The surface we are looking at is a mostly helical patch on a DUF4262 domain-containing protein from Actinophytocola sp., with hydrophobic side chains in the middle and charged ones around the rim. Across it lies a 77-residue minibinder that makes contact through two helices.

Here is the target: MCEICDGKTYEQARREMFARIAEHDYTKVSVRGEEEGDVIHPGVTYSVGLWAVHSAPELIVVGARGHAYEVVDAYARRVVSGERFRSGRLYRSFFGGVPALLQEVDRNQYDEWLCSAFQLYPDGDFPVLQLVWPNCYGSWPWEPGWEHCEPQPVLTATGMPDVDLPLPRRAG

And here is the starting binder: MSEEERAEKRLRFLLWLLKVLKEMRSEAEDALDDNSDGHSDNSGDVERLAEEIETLDRAIERLERKIERFEERRRRQ

A model of the two together, with the target as the first chain:
């Protein structure tokens, strides 16, 4: 399978990651989404460094294609300025007023979704929040109305958010 | 955690990161030396390693300045 420790690509990526964290307090890691037959594997973008430098959770965004980089940067800038965010709360300032949920990521999800973060946090001892948003029809990823766009798995132990349901629907 | 404890944690991390970057630079320099032996068709690797060393040098310099400014602010408070 992947012999990362034998490849110069792993060493290059690690050096670039640490250099970016030194310069900017964090870096972003992105994995491009792909389609395999009828299965869509969503893209992901997440931060690495905010926990080490600012004692704030890292952020992961699943899907959101062209918006994911901007959202992670917006979160990071607000963290750097001292703003704090909590799991289980809705925030309307990431997607133009659309309510989005910040949800703590279950530690068992880290190996699959946050692999490169282990280069900075080898023991896996870092908190992560996922930003989860409803689609344009007002459905959340765990609800029956979710569209055929990129999947947005919720990275809890069960795939369900840790909040009382139902959540407010997106206004049309 | 108190403000002083957070500042100490951050400083410890920055110093650790500086050490790691210097180690990475040394490893990249050793790899560059190995690939410049002349019997290897590794010209792309040599150029890439040279660029990585330059990137590491800039990062190390910036981090050293950041640590210095951070320590100066703490002494003034």
């Amino acid at each position: 399978m992947c012999e990362i420790c034998d490849g110069k690509t792993y060493e290059q990526a690690r050096r670039e990651m640490f250099a970016r964290i030194a310069e900017h307090d964090y870096t972003k890691v992105s994995v491009r989404g792909e389609e395999e037959g009828d299965v869509i594997h969503p893209g992901v973008t997440y931060s690495v460094g905010l926990w080490a430098v600012h004692s704030a959770p890292e952020l992961i965004v699943v899907g959101a294609r062209g918006h994911a980089y901007e959202v992670v940067d917006a979160y990071a800038r607000r963290v750097v300025s001292g703003e704090r965010f909590r799991s289980g709360r809705l925030y309307r300032s990431f997607f133009g007023g659309v309510p989005a949920l910040l949800q703590e990521v279950d530690r068992n999800q880290y190996d699959e979704w946050l692999c490169s973060a282990f280069q900075l946090y080898p023991d896996g001892d870092f908190p992560v929040l996922q930003l989860v948003w409803p689609n344009c029809y007002g459905s959340w990823p765990w609800e029956p109305g979710w569209e055929h766009c990129e999947p947005q798995p919720v990275l809890t132990a069960t795939g369900m958010p840790d909040v009382d349901l139902p959540l407010p629907r997106r206004a049309g | 955690m108190s403000e002083e404890e957070r500042a100490e944690k951050r400083l410890r991390f920055l110093l650790w990161l500086l050490k790691v970057l210097k180690e990475m630079r040394s490893e990249a320099e050793d790899a560059l030396d190995d690939n410049s032996d002349g019997h290897s068709d590794n010209s792309g690797d040599v150029e890439r390693l040279a660029e990585e060393i330059e990137t590491l040098d800039r990062a190390i310099e910036r981090l050293e300045r950041k640590i210095e400014r951070f320590e100066e602010r703490r002494r003034r408070q």

Every structure I describe, and every gain or loss in binding, is a computed prediction that no experiment has checked. All substitutions are in the binder, and each mutant is compared with the baseline, the best design up to that point.

We begin on the binder's first helix, with K to N at position 9 and V to M at position 20. K9 only grazes the target's W51 and S55, while V20 rests on its F18. Predicted affinity increases, and this becomes the baseline. N9 makes no lasting contact, and M20 stays on F18. The longer side chain may fit the ring better, but we cannot divide the credit between the substitutions.

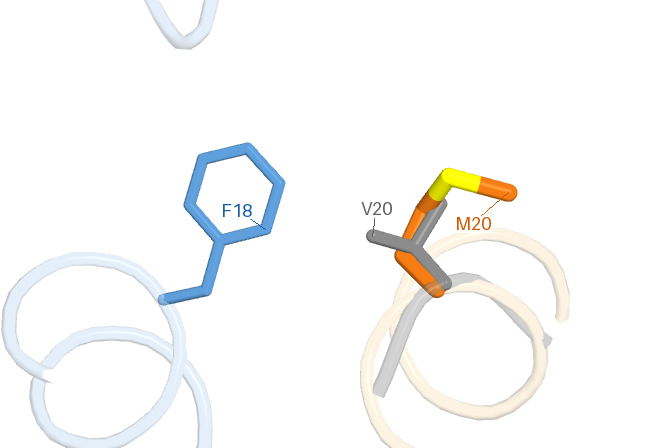
V to M at position 20 beside the target's F18, with the old side chain gray, the new one orange and target residues blue. In every panel, a dashed line is a polar contact in that particular model; the text counts only contacts that most of the models share.

On the second helix, take L to G at position 49 with K to H at position 66. L49 brushes the target's R15, and K66 hydrogen-bonds to the backbone of its A22 and forms a salt bridge with its D25. The pair is predicted to be severely damaging, and no reliable binding mode emerges. Histidine is shorter than lysine and mostly uncharged, and glycine tends to destabilize helices, so either could be responsible.

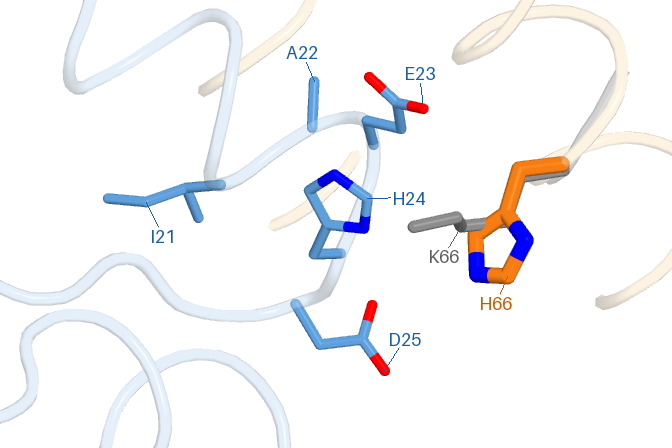
K to H at position 66, laid onto the baseline pose, near the target's A22 and D25.

Now consider F to I at position 13 and L to K at position 17. F13 nestles among the target's I21, A52, V53 and L120, and L17 lies against its F18, I21 and A22. This mutant scores far below the baseline. I13 scarcely reaches A52 and V53, while K17 touches A22 and V53 and pairs with D25. The binder shifts, taking its W16 and L21 off the target's F18. A new salt bridge apparently cannot repay so much lost hydrophobic packing.

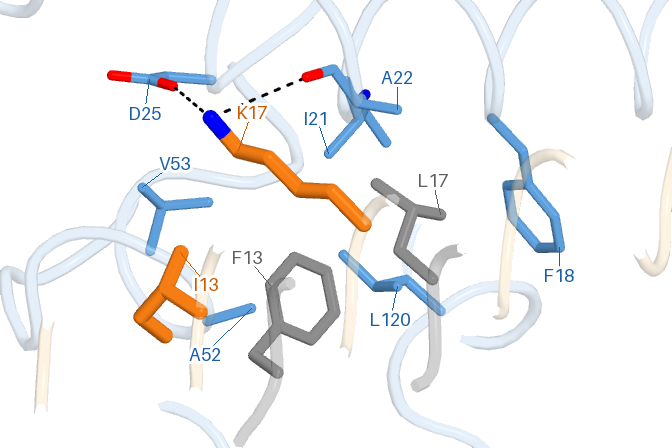
F to I at position 13 and L to K at position 17, among the target's F18, I21, A22, D25, A52, V53 and L120.

What about L to I at position 17 alone? Again, the leucine is the one covering the target's F18, I21 and A22. Predicted affinity decreases sharply, and the binder can no longer be placed with confidence. Isoleucine is just as hydrophobic but branches closer to the backbone, so shape probably matters here.

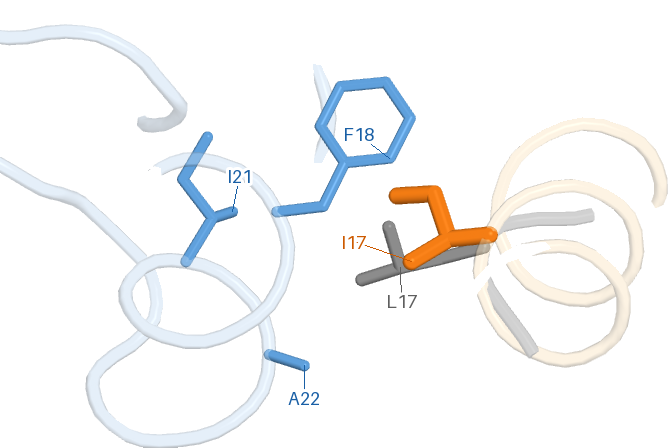
L to I at position 17, with the target's F18, I21 and A22.

Next come L to V at position 17 and L to Y at position 21, replacing leucines that both touch the target's F18. In silico, the mutant underperforms by a wide margin, and its placement is uncertain. Valine shares isoleucine's early branching, which may be explanation enough, so we cannot judge the tyrosine separately.

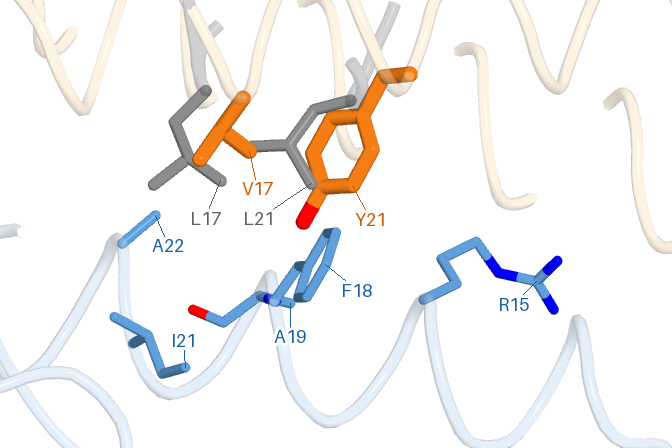
L to V at position 17 and L to Y at position 21, around the target's R15, F18, I21 and A22.

Moving along, we have M to F at position 24 and E to D at position 52. M24 lies across the target's R14, R15 and F18, while E52 leans on its Q12 and forms a salt bridge with R15. The result scores below the baseline. F24 keeps the same partners and D52 keeps the bridge, but the Q12 contact goes, and the binder's L56 leaves R15. Aspartate may be too short, or the rigid ring may fit less well than methionine.

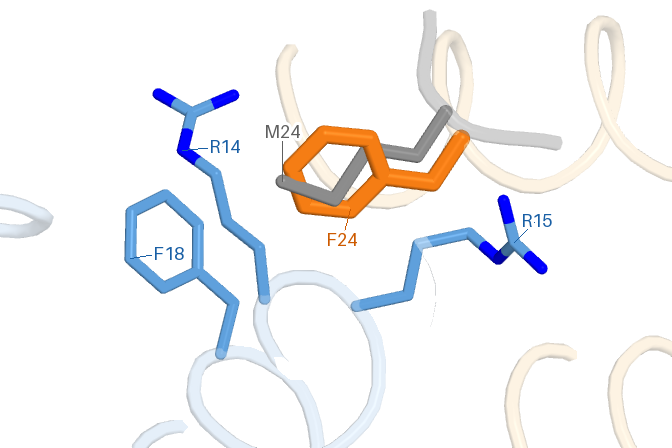
M to F at position 24, beside the target's R14, R15 and F18.

Another mutant combines F to Y at position 13 with A to L at position 59. F13 occupies the target's hydrophobic pocket of I21, A52, V53 and L120, and A59 sits against its A19. Predicted affinity falls steeply. In a shifted pose, Y13 has left the pocket to touch the target's Y121 and hydrogen-bond to D123, while L59 spreads over A19, A22 and E23. The binder's L17 loses the target's I21, and its L21 loses F18. Perhaps the hydroxyl seeks a polar partner, or the larger leucine pushes the binder aside.

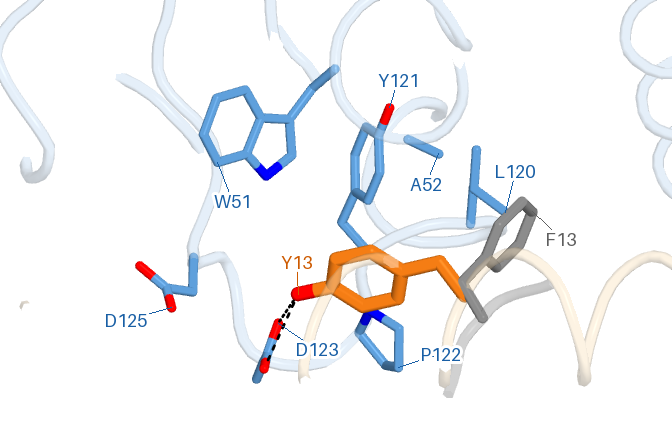
F to Y at position 13, with the old binder laid onto the new pose, near the target's A52, L120, Y121 and D123.

Then there is S to A at position 26, where the serine has no persistent target contact. The substitution is predicted to be tolerated, with no real gain, so the baseline stays. Alanine has no partner either, which likely explains the indifference.

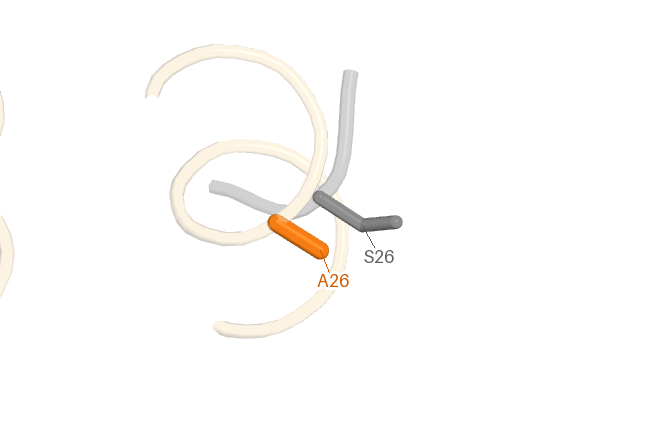
S to A at position 26, with no target residue close enough to draw.

Now take L to V at position 49, the leucine that skims the target's R15. This scores about level with the baseline, which we keep. V49 makes no stable contact, and the binder's E52 stops packing against the target's Q12. Leucine's light touch seems dispensable, although that does not clear the earlier glycine.

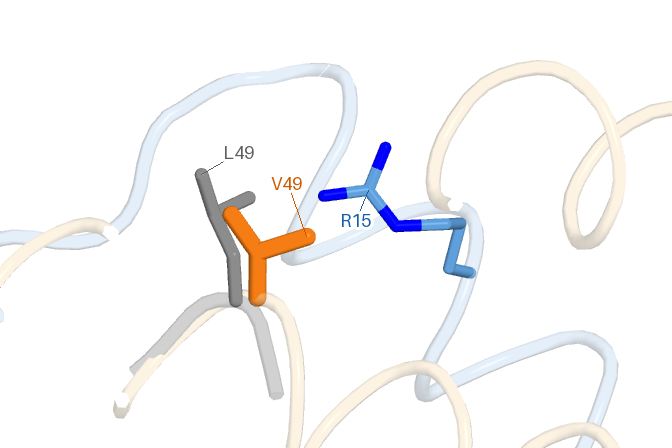
L to V at position 49, near the target's R15.

We return to the leucine over the target's F18, I21 and A22, with L to W at position 17. The mutant underperforms in silico. W17 keeps F18 and I21 but trades A22 for L120, and the binder moves. Its R10 finds hydrogen bonds to the target's W51 backbone and S55, while its F13 loses I21 and V53 and meets Y121. The large ring probably displaces its neighbor from the pocket.

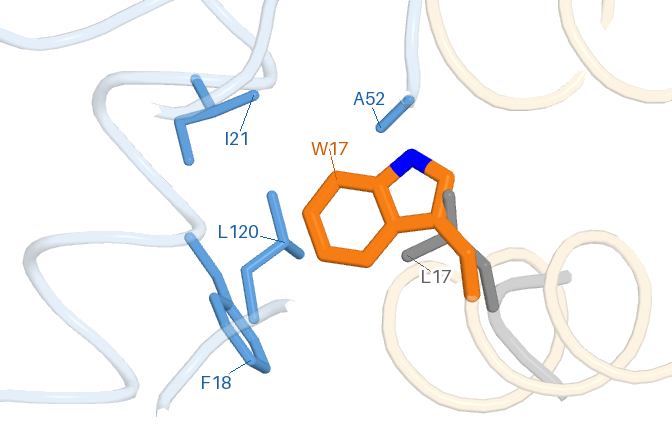
L to W at position 17, with the old binder laid onto the new pose, among the target's F18, I21, A52 and L120.

Consider M to Q at position 20 together with R to N at position 62. M20 rests on the target's F18, and R62 packs against its E23 and forms a salt bridge with it. The pair is predicted to be advantageous, and we carry both forward. Q20 still lies on F18, N62 hardly reaches E23, and the binder's R6 comes near the target's like-charged R84. These contacts do not explain the gain.

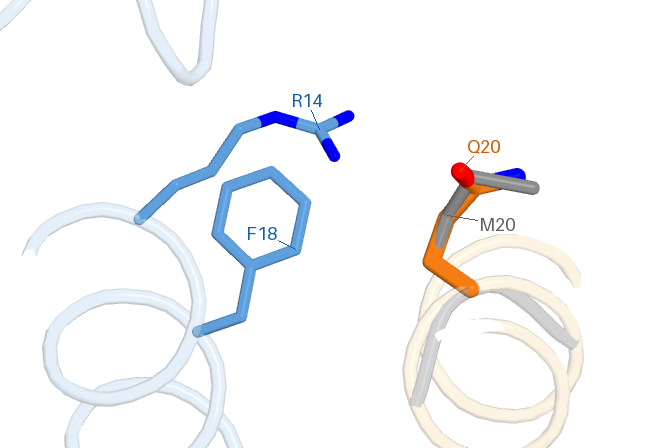
M to Q at position 20, beside the target's R14 and F18.

On that baseline comes A to V at position 28, where the alanine has no regular contact with the target. Predicted affinity increases, and the valine joins the baseline. V28 packs against the target's R15. Arginine has a hydrocarbon stem beneath its charged tip, and the added methyl groups plausibly cover some of it.

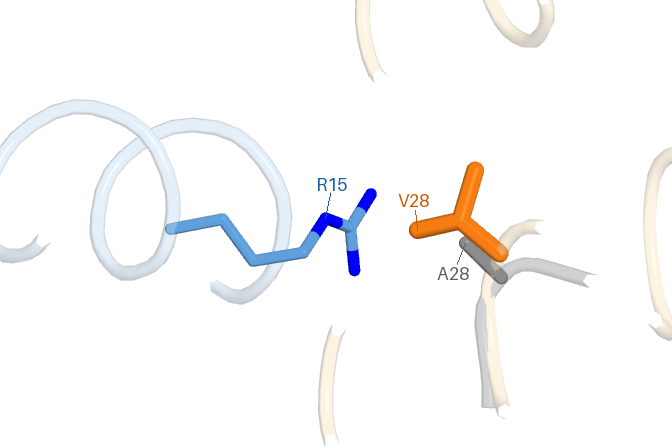
A to V at position 28, next to the target's R15.

Now we pair F to S at position 13 with E to L at position 52. F13 fills the target's hydrophobic pocket, while E52 hydrogen-bonds to its Q12 and pairs with its R15. The mutant scores far below the baseline, without a trustworthy model of the complex. Serine would leave the pocket largely empty and leucine can make neither polar bond, so both may contribute.

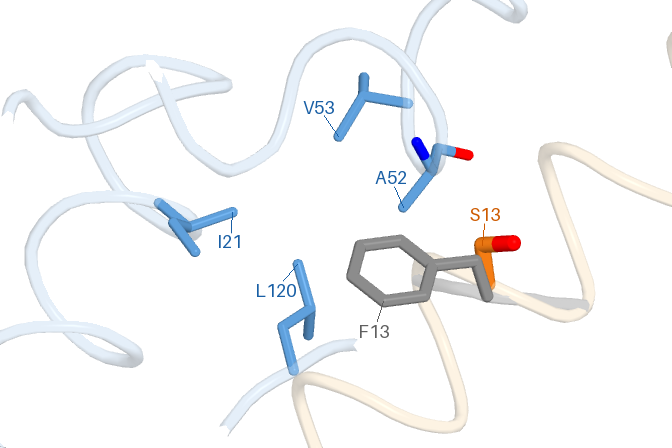
F to S at position 13, laid onto the baseline pose, among the target's I21, A52, V53 and L120.

With N to E at position 35, we replace a residue that does not consistently touch the target. Predicted affinity is essentially unchanged, and the baseline stands. E35 also stays clear, so its charge presumably has little to act on.

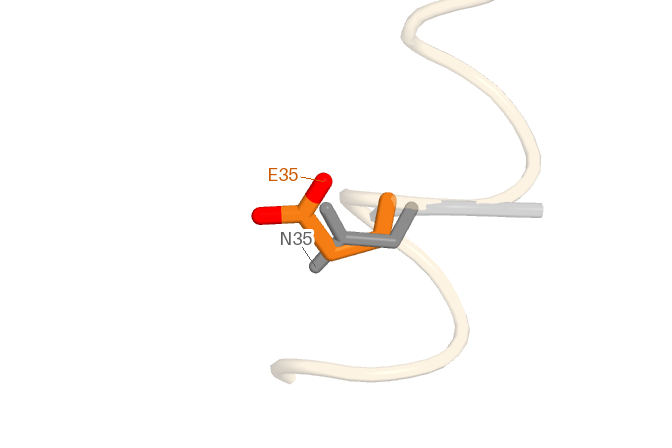
N to E at position 35, with no target residue near enough to show.

Take also N to A at position 62 and R to L at position 74. N62 just grazes the target's E23, and R74 has no settled partner. The pair is predicted to be tolerated but brings no advantage, so we leave it behind. A62 packs against E23, while L74 stays off the interface. Position 62 appears not to need a polar side chain.

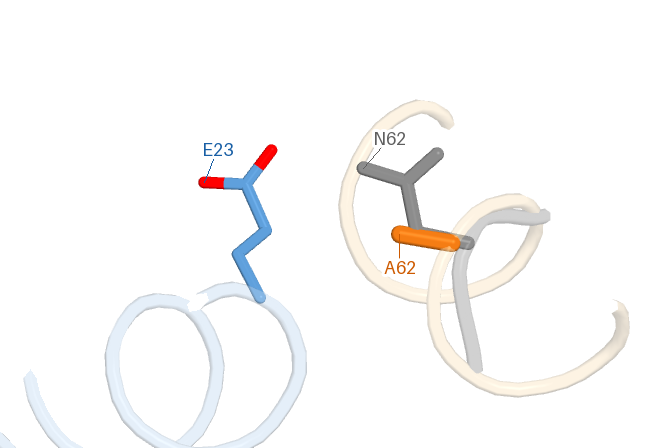
N to A at position 62, beside the target's E23.

The best design overall is therefore the one that gained V28, and it also carries N9, Q20 and N62. It far outperforms the starting binder in silico, with a confidently modelled interface in which the binder's R58 now supplies a salt bridge to the target's E23.

Its sequence is: MSEEERAENRLRFLLWLLKQLKEMRSEVEDALDDNSDGHSDNSGDVERLAEEIETLDRAIENLERKIERFEERRRRQ

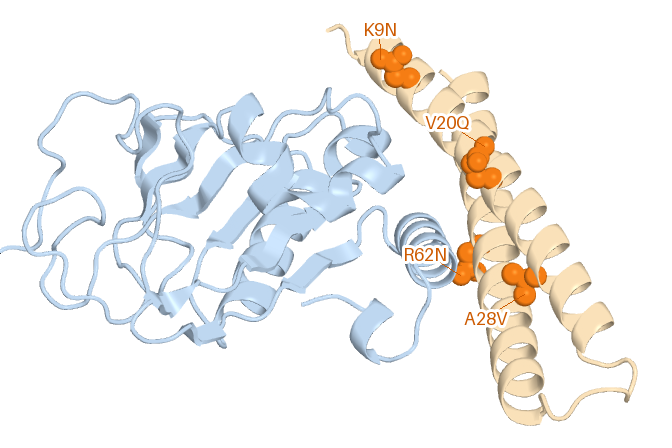
The final complex, with the target pale blue, the binder pale orange and the side chains that differ from the start as orange spheres.

So what does this target want? The predictions favor a hydrophobic core on the binder's first helix, with phenylalanine at 13 in the pocket of I21, A52, V53 and L120, and leucine at 17 over F18, I21 and A22. The case for leucine is more direct, since F13 was only ever changed alongside another residue. Around the target's F18, they favor the binder's W16, L21 and M24, with room for a polar glutamine at 20, and against the target's R15 they favor valine at 28.

At the rim, the favored design matches the target's charges, with glutamate at 52 for R15 and Q12, arginine at 58 for E23 and lysine at 66 for D25, though none of these was tested alone. Binder positions 26, 35, 62 and 74 look permissive, and 49 accepts valine. The predictions argue against early branching, extra bulk or charge at 17, against smaller or more polar residues at 13, and against buying new polar contacts at the cost of the hydrophobic core.